Editing an antibody Fv against an FHA domain-containing protein from Thiomonas

Target (residues written without a prefix): MSKILIFLPDAVSHAIALRQPRLHIGRHRHNTIALPDPHVSGVHAVLQQTDGDWWIEDLGSTNGTWLNGKRINASILLPQDTLRIGGCTLRLLPSARENPDKPSRKTNDQFHEALTVPADFGPTDLMRSI

Starting Fv (heavy chain H:, light chain L:, each numbered sequentially): VH: QVQLQQSDAELVKPGASVKISCKASGYIITDFAMHWVKQKPEQGLEWIGYIRLSDGKTKYNEKFKGKATLTADKSSSTAYMQLNSLTSEDSAVYFCKMDPEEYWGQGTTLTVSS VL: DIVMTQSQKFMSTSLGNRVSVTCKASQNVVQYLAWFQQKPGQSPKTLIYSGSERQSGVPDRFTGSGSGTDFTLTINNVQSEDLAEYFCQQSVSAPLTFGGGTKLEIK

Co-folded model of the target and the binder:
Amino acid sequence: MSKILIFLPDAVSHAIALRQPRLHIGRHRHNTIALPDPHVSGVHAVLQQTDGDWWIEDLGSTNGTWLNGKRINASILLPQDTLRIGGCTLRLLPSARENPDKPSRKTNDQFHEALTVPADFGPTDLMRSI
Amino acid sequence: QVQLQQSDAELVKPGASVKISCKASGYIITDFAMHWVKQKPEQGLEWIGYIRLSDGKTKYNEKFKGKATLTADKSSSTAYMQLNSLTSEDSAVYFCKMDPEEYWGQGTTLTVSS
Amino acid sequence: DIVMTQSQKFMSTSLGNRVSVTCKASQNVVQYLAWFQQKPGQSPKTLIYSGSERQSGVPDRFTGSGSGTDFTLTINNVQSEDLAEYFCQQSVSAPLTFGGGTKLEIK
Repeated sequence: MSKILIFLPDAVSHAIALRQPRLHIGRHRHNTIALPDPHVSGVHAVLQQTDGDWWIEDLGSTNGTWLNGKRINASILLPQDTLRIGGCTLRLLPSARENPDKPSRKTNDQFHEALTVPADFGPTDLMRSI
Repeated sequence: QVQLQQSDAELVKPGASVKISCKASGYIITDFAMHWVKQKPEQGLEWIGYIRLSDGKTKYNEKFKGKATLTADKSSSTAYMQLNSLTSEDSAVYFCKMDPEEYWGQGTTLTVSS
Repeated sequence: DIVMTQSQKFMSTSLGNRVSVTCKASQNVVQYLAWFQQKPGQSPKTLIYSGSERQSGVPDRFTGSGSGTDFTLTINNVQSEDLAEYFCQQSVSAPLTFGGGTKLEIK
């Protein structure tokens, strides 16, 4: 079973099992994945499994959803990716029984004109941006 | 299968320093936080802090700032905790714990005796 | 600091019974609550993480429930090997804090 690894701004990493094909992410307590951070929208993003792949979609958030330092609307989420929502960092941990996804992002990636935007967004530097 | 192997028990004199290690084996690729926890005999558990092995970022319980220093060697998947200016209050069992995999080390007993 | 309270310091039960260990947080910890088992002379072992998620290899007779401030570890069909101390811990905010523990005796 796949898990999502969560790094909260002031706290340690957590793993949440992905027991549903669709999980809401946000600050509000009713989200499947609650991120208690003031820079996270009440209902911020959704993580959804489609055709065996995990997808992340921003739901009109105030501060955006960031994948590997780039702002996205929607993208496939791969185990090597670094997802940032507010001050929190998230990473996909695939099931030990699943073959790790081939880490090619060529055809299914979201392309943005800002693909070359320099982002000093590393998982560790942004987690310590205070 | 992940295993956390801590260094052997230590018997030291007051005022000394000690460095306890925690080596992770069987897990090479993923970014981790290594936590350190203190347990005195017949007392509860106290969180000391963590270190993230990928980049060496740390977070400390304020109570242990100046007492404990956390370091890591990413290439060997080993975390270290140095305890300074030891007193009898530092006598305890110290555990490492890996997140998110929820593995615990076997514990390292520290005895500070005059 | 978030104070974690386990009001039951000692509990006694018989084999096959159901017991519930409670944990109360002084502030909302959402789902970021874990349960540990510690047998005498051993390191702690994670039973439950994220409030209700069972760690791999933990028997399904251990269940975690609750969210926010009130959490329960339920042990169904208590076995002799369940003789241990049980701790809750919040990990929503540093410093991470543990409950005082609940010792389970089996008669």

All structures and binding effects described here are predicted by computation, and none has been measured.

Candidate 1. The edits are L:Val30 to Gly, L:Ser50 to Asn and L:Ser91 to Glu, one in each light-chain CDR. L:Val30 rests on Pro36, L:Ser50 hydrogen-bonds to the Ala15 backbone, and L:Ser91 bonds to His14 through both backbone and side chain. In silico, affinity improves greatly over the starting design, and this candidate becomes the parent sequence. L:Gly30 only grazes Ala34 and Pro36, L:Asn50 keeps the Ala15 bond, and L:Glu91 lies against His14, retaining its backbone bond. H:Tyr50 and H:Arg52 gain bonds to the backbones of Asp10 and Ala11, respectively, while some packing on Val12 and Arg19 disappears. The heavy chain may sit better, but no single edit can be credited.

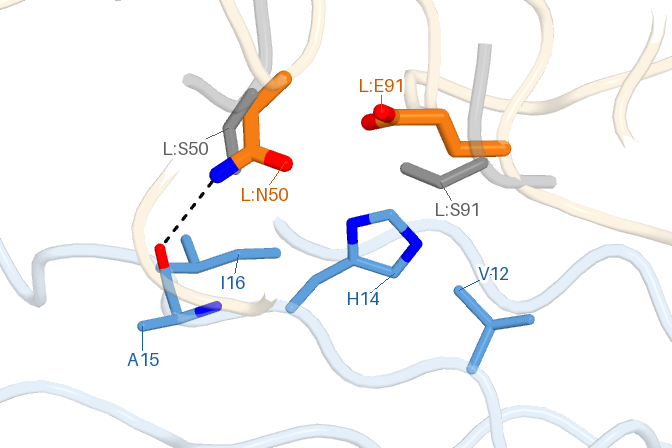
L:Ser91 to Glu and L:Ser50 to Asn beside Val12, His14, Ala15 and Ile16, with old side chains gray, new ones orange and target residues blue. Throughout, dashed lines are the polar contacts of just the one model drawn; the description keeps to bonds found in a majority of the models.

Candidate 2. The edit is H:Ala33 to Tyr, in CDR-H1, where the alanine makes no consistent contact with the target. The binder with this edit is predicted to be a much weaker hit than the parent sequence, which is retained. No reliable binding pose emerges. A residue without contacts does not necessarily have room to grow, and the large ring may crowd the target or neighboring antibody loops.

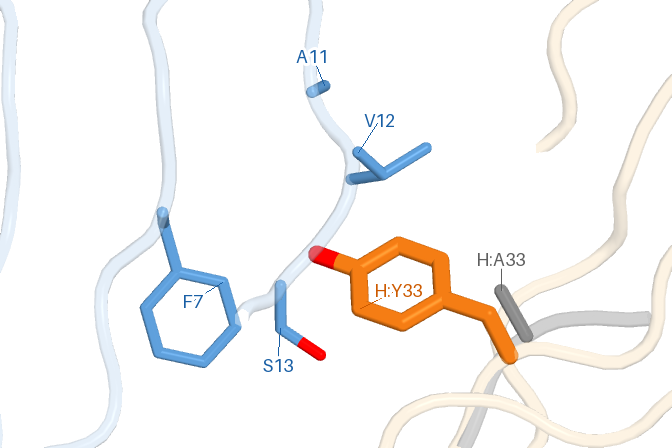
H:Ala33 to Tyr, shown with Phe7, Ala11, Val12 and Ser13.

Candidate 3. The edits are H:Arg52 to Lys and L:Asn28 to Ile. The arginine, in CDR-H2, lies against Phe7 and hydrogen-bonds to Ser13 and the Ala11 backbone; the asparagine, in CDR-L1, brushes Arg27 and Pro36. With both edits present, the binder's hold is expected to loosen sharply, so neither is kept. H:Lys52 loses both bonds and scarcely reaches Phe7, and L:Ile28 has no steady contact. H:Asp99 adds contacts with Ser13, apparently too little to compensate. This candidate alone cannot divide the loss between the edits.

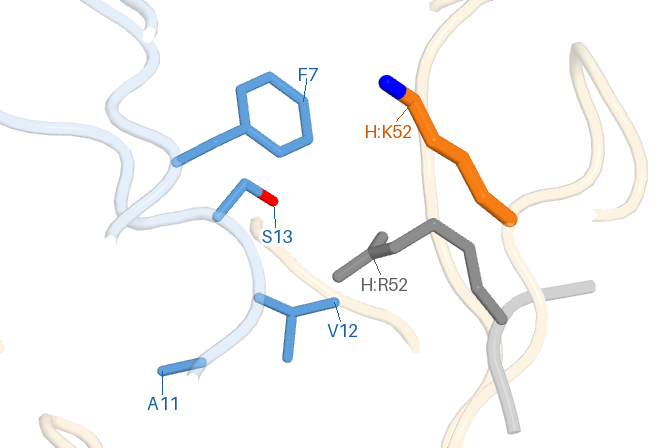
H:Arg52 to Lys, shown with Phe7, Ala11, Val12 and Ser13.

Candidate 4. The edit is L:Tyr32 to Glu, in CDR-L1. The tyrosine packs against Leu8, His14, Ala34 and Pro36 and hydrogen-bonds to the Ala34 backbone. Computed affinity declines steeply relative to the parent sequence, and the edit is dropped. The complex has no dependable pose. This patch is largely nonpolar, so glutamate probably both forfeits the ring's packing and places a charge where it is costly to shed water.

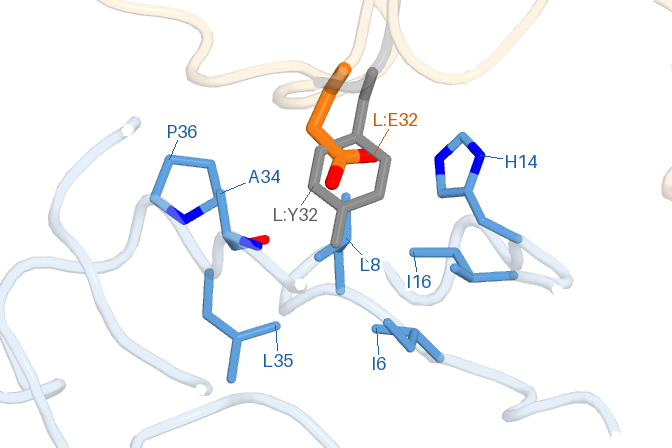
L:Tyr32 to Glu, overlaid on the parent's pose, with Leu8, His14, Ala34 and Pro36 among the target residues.

Candidate 5. The edits are H:Ile29 to Val, L:Asn28 to Ser and L:Gly30 to Tyr. H:Ile29 has no regular target contact, while L:Asn28 skims Arg27 and Pro36, and L:Gly30 skims Ala34 and Pro36. This binder is modelled as a far weaker hit than the parent sequence and is set aside. L:Tyr30 packs against Pro36, but the other new residues make no lasting contact. H:Arg52 loses both hydrogen bonds, and H:Lys59 loses its salt bridge to Asp10. Added bulk at one edge may unseat the other, though the three edits are not separated.

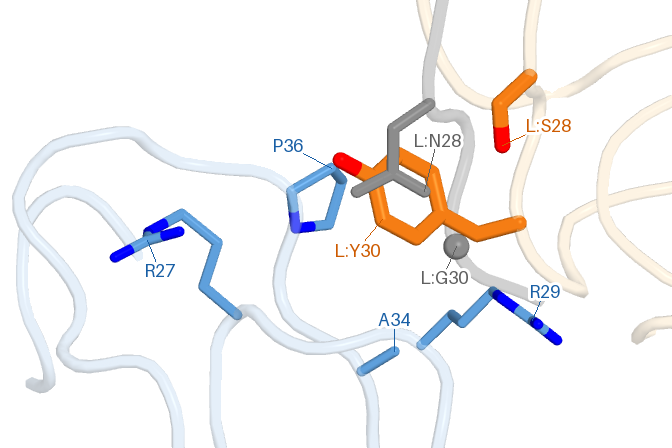
L:Gly30 to Tyr and L:Asn28 to Ser, shown with Arg27, Arg29, Ala34 and Pro36.

Candidate 6. The edits are H:Asp99 to Arg, L:Tyr32 to Trp and L:Leu96 to Phe. H:Asp99, in CDR-H3, hydrogen-bonds to Ser13, L:Tyr32 covers the patch around Leu8 and Pro36, and L:Leu96, in CDR-L3, rests on Val12. Given these edits, the predicted hold loosens greatly, and the parent sequence stays. H:Arg99 bonds to His14 and the Ser13 backbone, and L:Trp32 extends to Ile6 and Ile16. However, L:Phe96 leaves Val12, and H:Arg52 loses Phe7 and its Ala11 bond. Three larger side chains plausibly gain local contacts at the expense of the overall fit.

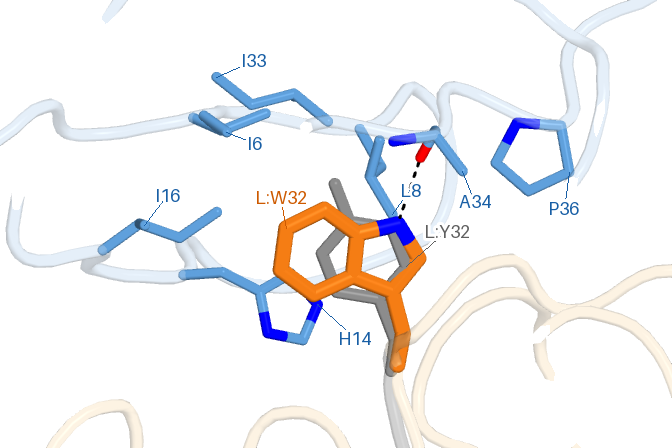
L:Tyr32 to Trp, with Ile6, Leu8, His14, Ile16, Ala34 and Pro36 among the target residues.

Candidate 7. The edit is H:Arg52 to Lys, this time alone, at the residue contacting Phe7, Ala11 and Ser13. In silico, the variant's affinity declines relative to the parent sequence, so arginine stays. Lysine again makes only glancing contact with Phe7 and forms neither hydrogen bond. Since the charge is unchanged, what matters is probably arginine's flat guanidinium group, which can donate several bonds while lying against a ring. The larger decline in candidate 3 suggests that L:Ile28 carries its own cost there.

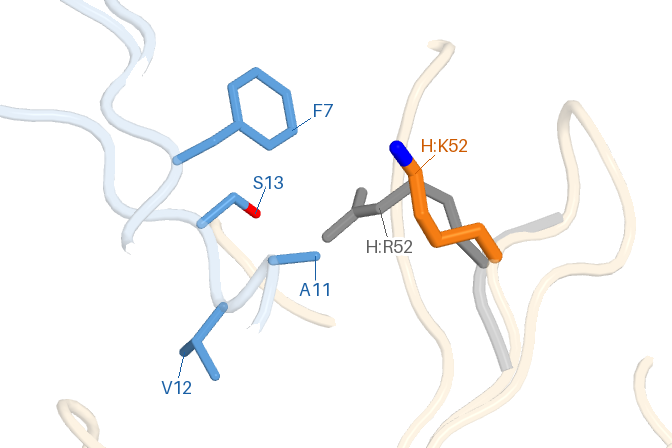
The single edit H:Arg52 to Lys beside Phe7, Ala11, Val12 and Ser13.

Candidate 8. The edit is L:Tyr32 to Phe, removing the hydroxyl from a residue that packs against Leu8, His14, Ala34 and Pro36 and bonds to the Ala34 backbone. The resulting binder is a stronger predicted hit and becomes the parent sequence. L:Phe32 gives up Ala34, keeps the other three partners and adds Ile16 and Leu35, while L:Asn28 settles against Pro36. Without a hydroxyl to satisfy, the ring can likely nestle further into the nonpolar patch, which appears to be worth more than the hydrogen bond.

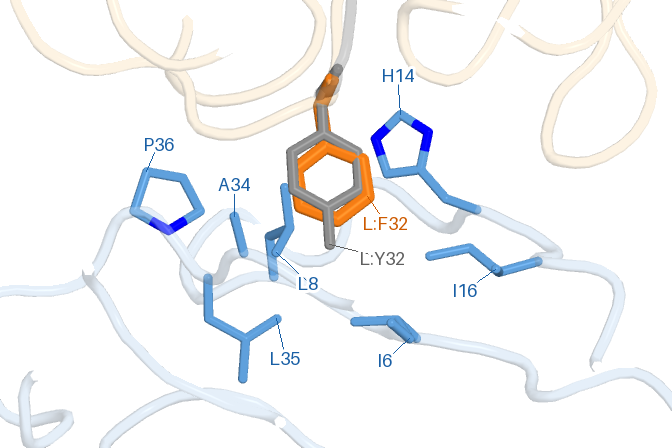
L:Tyr32 to Phe, with Leu8, His14, Ile16, Ala34, Leu35 and Pro36 among the target residues.

Candidate 9. The edits are L:Ser93 to Asn and L:Ala94 to Thr, in CDR-L3. Both old residues hydrogen-bond to Asp10, in a target loop, the alanine through its backbone. Provided both edits are present, the hold is predicted to tighten, and the pair is carried forward. L:Asn93 hardly contacts Asp10, but L:Thr94 keeps the backbone bond and adds a side-chain bond and packing. A short hydroxyl-bearing side chain suits a carboxylate, making threonine the likelier contributor, although this pair does not isolate it.

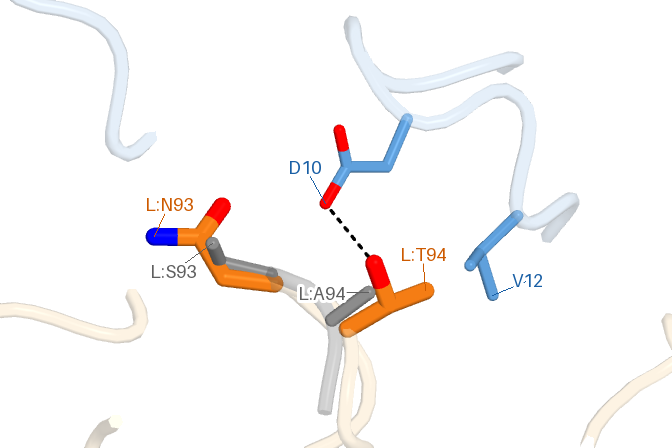
L:Ala94 to Thr and L:Ser93 to Asn, shown with Asp10 and Val12.

Candidate 10. The edits are H:Ile29 to Arg, H:Pro100 to Ser and L:Thr94 to Glu. H:Ile29 grazes Lys3, H:Pro100 in CDR-H3 packs against Leu5, Ser13, His14 and Ala15, and L:Thr94 grips Asp10. Modelled affinity falls far below that of the parent sequence, and all three are discarded. No pose is predicted with confidence. Each edit has a possible cost: arginine brings like charge near Lys3, glutamate does the same near Asp10, and serine gives up proline's rigidity and nonpolar surface.

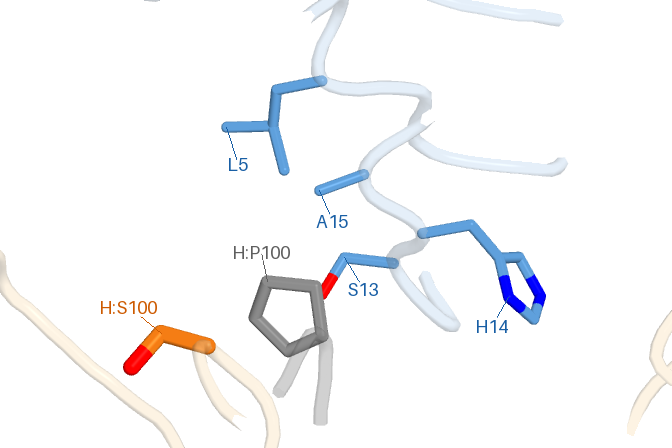
H:Pro100 to Ser, overlaid on the parent's pose, with Leu5, Ser13, His14 and Ala15.

Candidate 11. The edits are H:Tyr50 to Phe and L:Phe32 to Ser. H:Tyr50, in CDR-H2, hydrogen-bonds to the Asp10 backbone, and L:Phe32 fills the patch formed by Leu8, His14, Ile16, Leu35 and Pro36. This binder is computed to be a much weaker hit, leaving the parent sequence unchanged. Its placement on the target is uncertain. Serine is probably too small and polar to replace the ring, in keeping with candidate 4, and the missing hydroxyl on H:Phe50 may add to the loss.

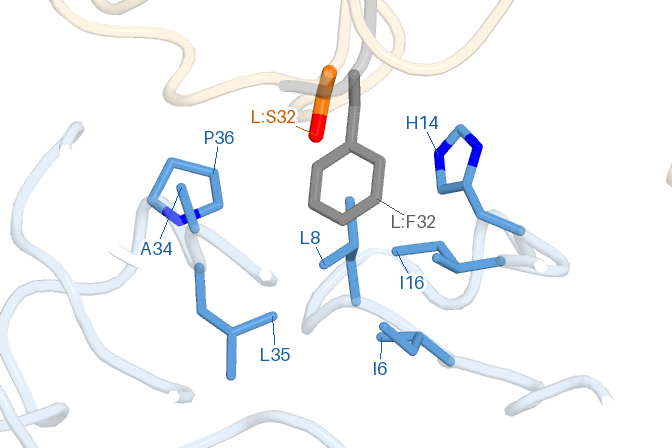
L:Phe32 to Ser, overlaid on the parent's pose, with Leu8, His14, Ile16, Leu35 and Pro36 among the target residues.

Candidate 12. The edits are H:Tyr50 to His, L:Thr94 to Ala and L:Leu96 to Phe. The first two old residues bond to Asp10, and the leucine packs against Val12. With these edits in place, the hold is expected to loosen, and they are not adopted. H:His50 preserves the bond to the Asp10 backbone and touches Ala11, while L:Phe96 contacts both Asp10 and Val12. L:Ala94 still touches Asp10 and bonds through its backbone, but the side-chain bond is gone, a plausible source of the decline.

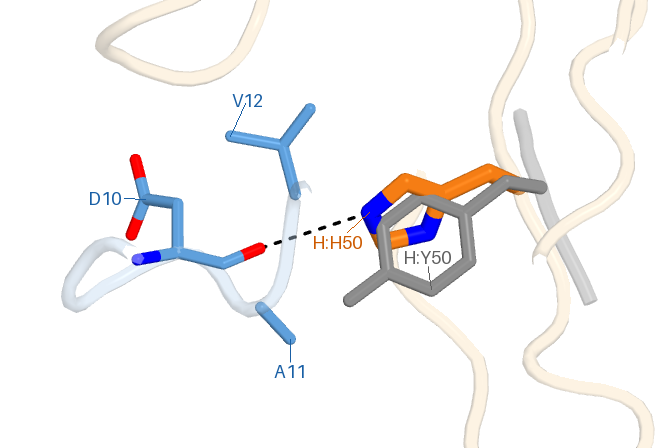
H:Tyr50 to His, shown with Asp10, Ala11 and Val12.

Candidate 13. The edits are H:Asp99 to Lys and L:Phe32 to Tyr. The aspartate touches and hydrogen-bonds to Ser13, and the phenylalanine occupies the nonpolar patch. In silico, affinity declines sharply relative to the parent sequence, which stands. L:Tyr32 regains the Ala34 bond but loses Ile16 and Leu35. H:Lys99 only brushes Val12, Ser13 and His14, and H:Arg52 loses both hydrogen bonds. Undoing candidate 8 likely explains part of the drop, and lysine may add to it by disturbing the bonding around Ser13.

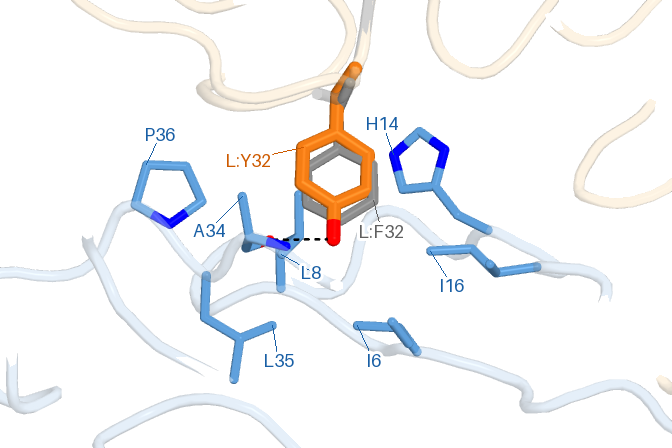
L:Phe32 to Tyr, with Leu8, His14, Ile16, Ala34, Leu35 and Pro36 among the target residues.

Candidate 14. The edit is L:Thr94 to Ala alone, where threonine packs against Asp10 and bonds to it through both backbone and side chain. The binder with alanine is predicted to be a weaker hit than the parent sequence, so threonine remains. Only the backbone bond survives. With L:Asn93 still present, this isolates the threonine side chain as useful, probably through its hydroxyl and close fit. This edit could also account for the decline in candidate 12.

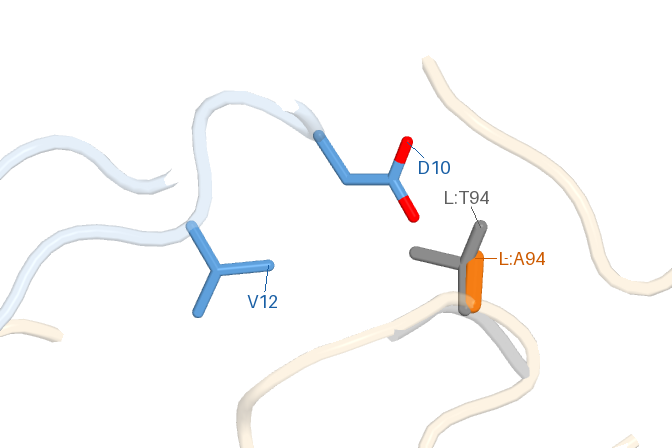
L:Thr94 to Ala, shown with Asp10 and Val12.

Candidate 15. The edits are H:Pro100 to Trp and L:Gln31 to Asn. The proline lies against Leu5, Ser13, His14 and Ala15, and the glutamine, in CDR-L1, hydrogen-bonds to the Ala34 backbone. When both are present, the modelled hold loosens greatly, and neither is kept. The pose shifts: H:Trp100 retains Leu5 and bonds to Ser13 but leaves His14 and Ala15. L:Asn31 adds contacts with Ala34, and H:Glu101 forms a salt bridge with Lys3, yet H:Tyr50 loses its Asp10 bond and H:Arg52 its Ser13 bond. The bulky indole may force the shift, though its effect is not isolated.

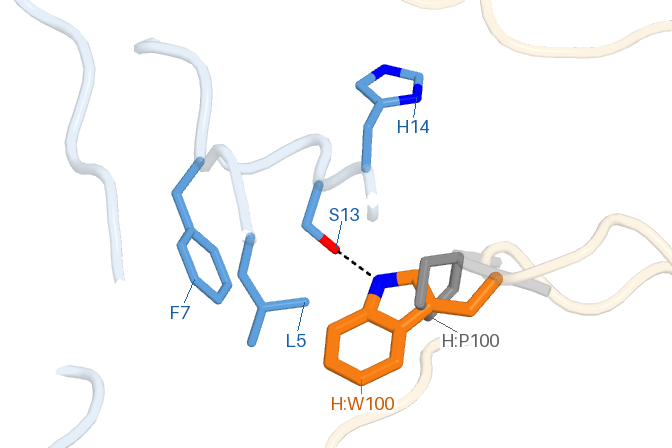
H:Pro100 to Trp, with the parent overlaid on the new pose, beside Leu5, Phe7, Ser13 and His14.

The best design overall is candidate 9, with a confidently modelled interface and much stronger predicted binding than the start. It carries L:Gly30, L:Phe32, L:Asn50, L:Glu91, L:Asn93 and L:Thr94, with the heavy chain unchanged.

Final Fv: VH: QVQLQQSDAELVKPGASVKISCKASGYIITDFAMHWVKQKPEQGLEWIGYIRLSDGKTKYNEKFKGKATLTADKSSSTAYMQLNSLTSEDSAVYFCKMDPEEYWGQGTTLTVSS VL: DIVMTQSQKFMSTSLGNRVSVTCKASQNVGQFLAWFQQKPGQSPKTLIYNGSERQSGVPDRFTGSGSGTDFTLTINNVQSEDLAEYFCQQEVNTPLTFGGGTKLEIK

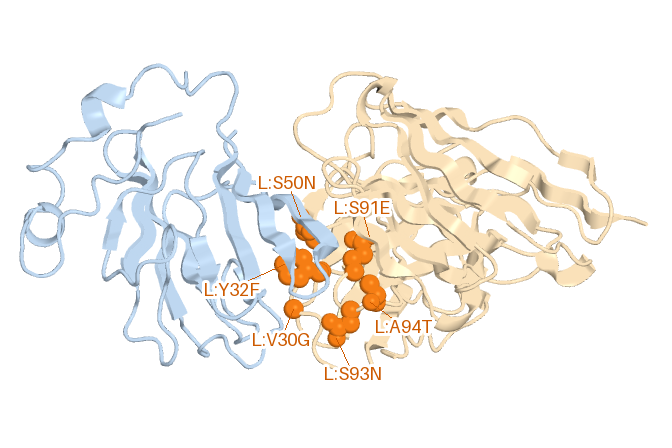
The whole final complex, with the target pale blue, the binder pale orange and side chains that differ from the start as orange spheres.

Against this target, the predictions favor a nonpolar ring on the Leu8, Ile16, Leu35 and Pro36 patch, together with well-placed hydrogen bonds along Asp10 to Ala15. Single edits give the clearest support for L:Phe32 on that patch, L:Thr94 at Asp10 and H:Arg52 across Phe7, Ala11 and Ser13.

Less directly, they favor keeping compact H:Pro100 against Leu5 and Ser13 to Ala15, H:Asp99 at Ser13, and a hydrogen-bond donor at H:50 and the H:Lys59 salt bridge at Asp10. L:Gly30, L:Asn50 and L:Glu91 are supported only as a set.

The predictions disfavor a charged or small polar residue at L:32, a bulky ring at H:33 and lysine in place of H:Arg52. Positive charge at H:99 and acid at L:94 are also suspect, though both appear only alongside other edits. New contacts tend not to pay off when they come at the expense of the CDR-H2 bonds to Asp10, Ala11 and Ser13.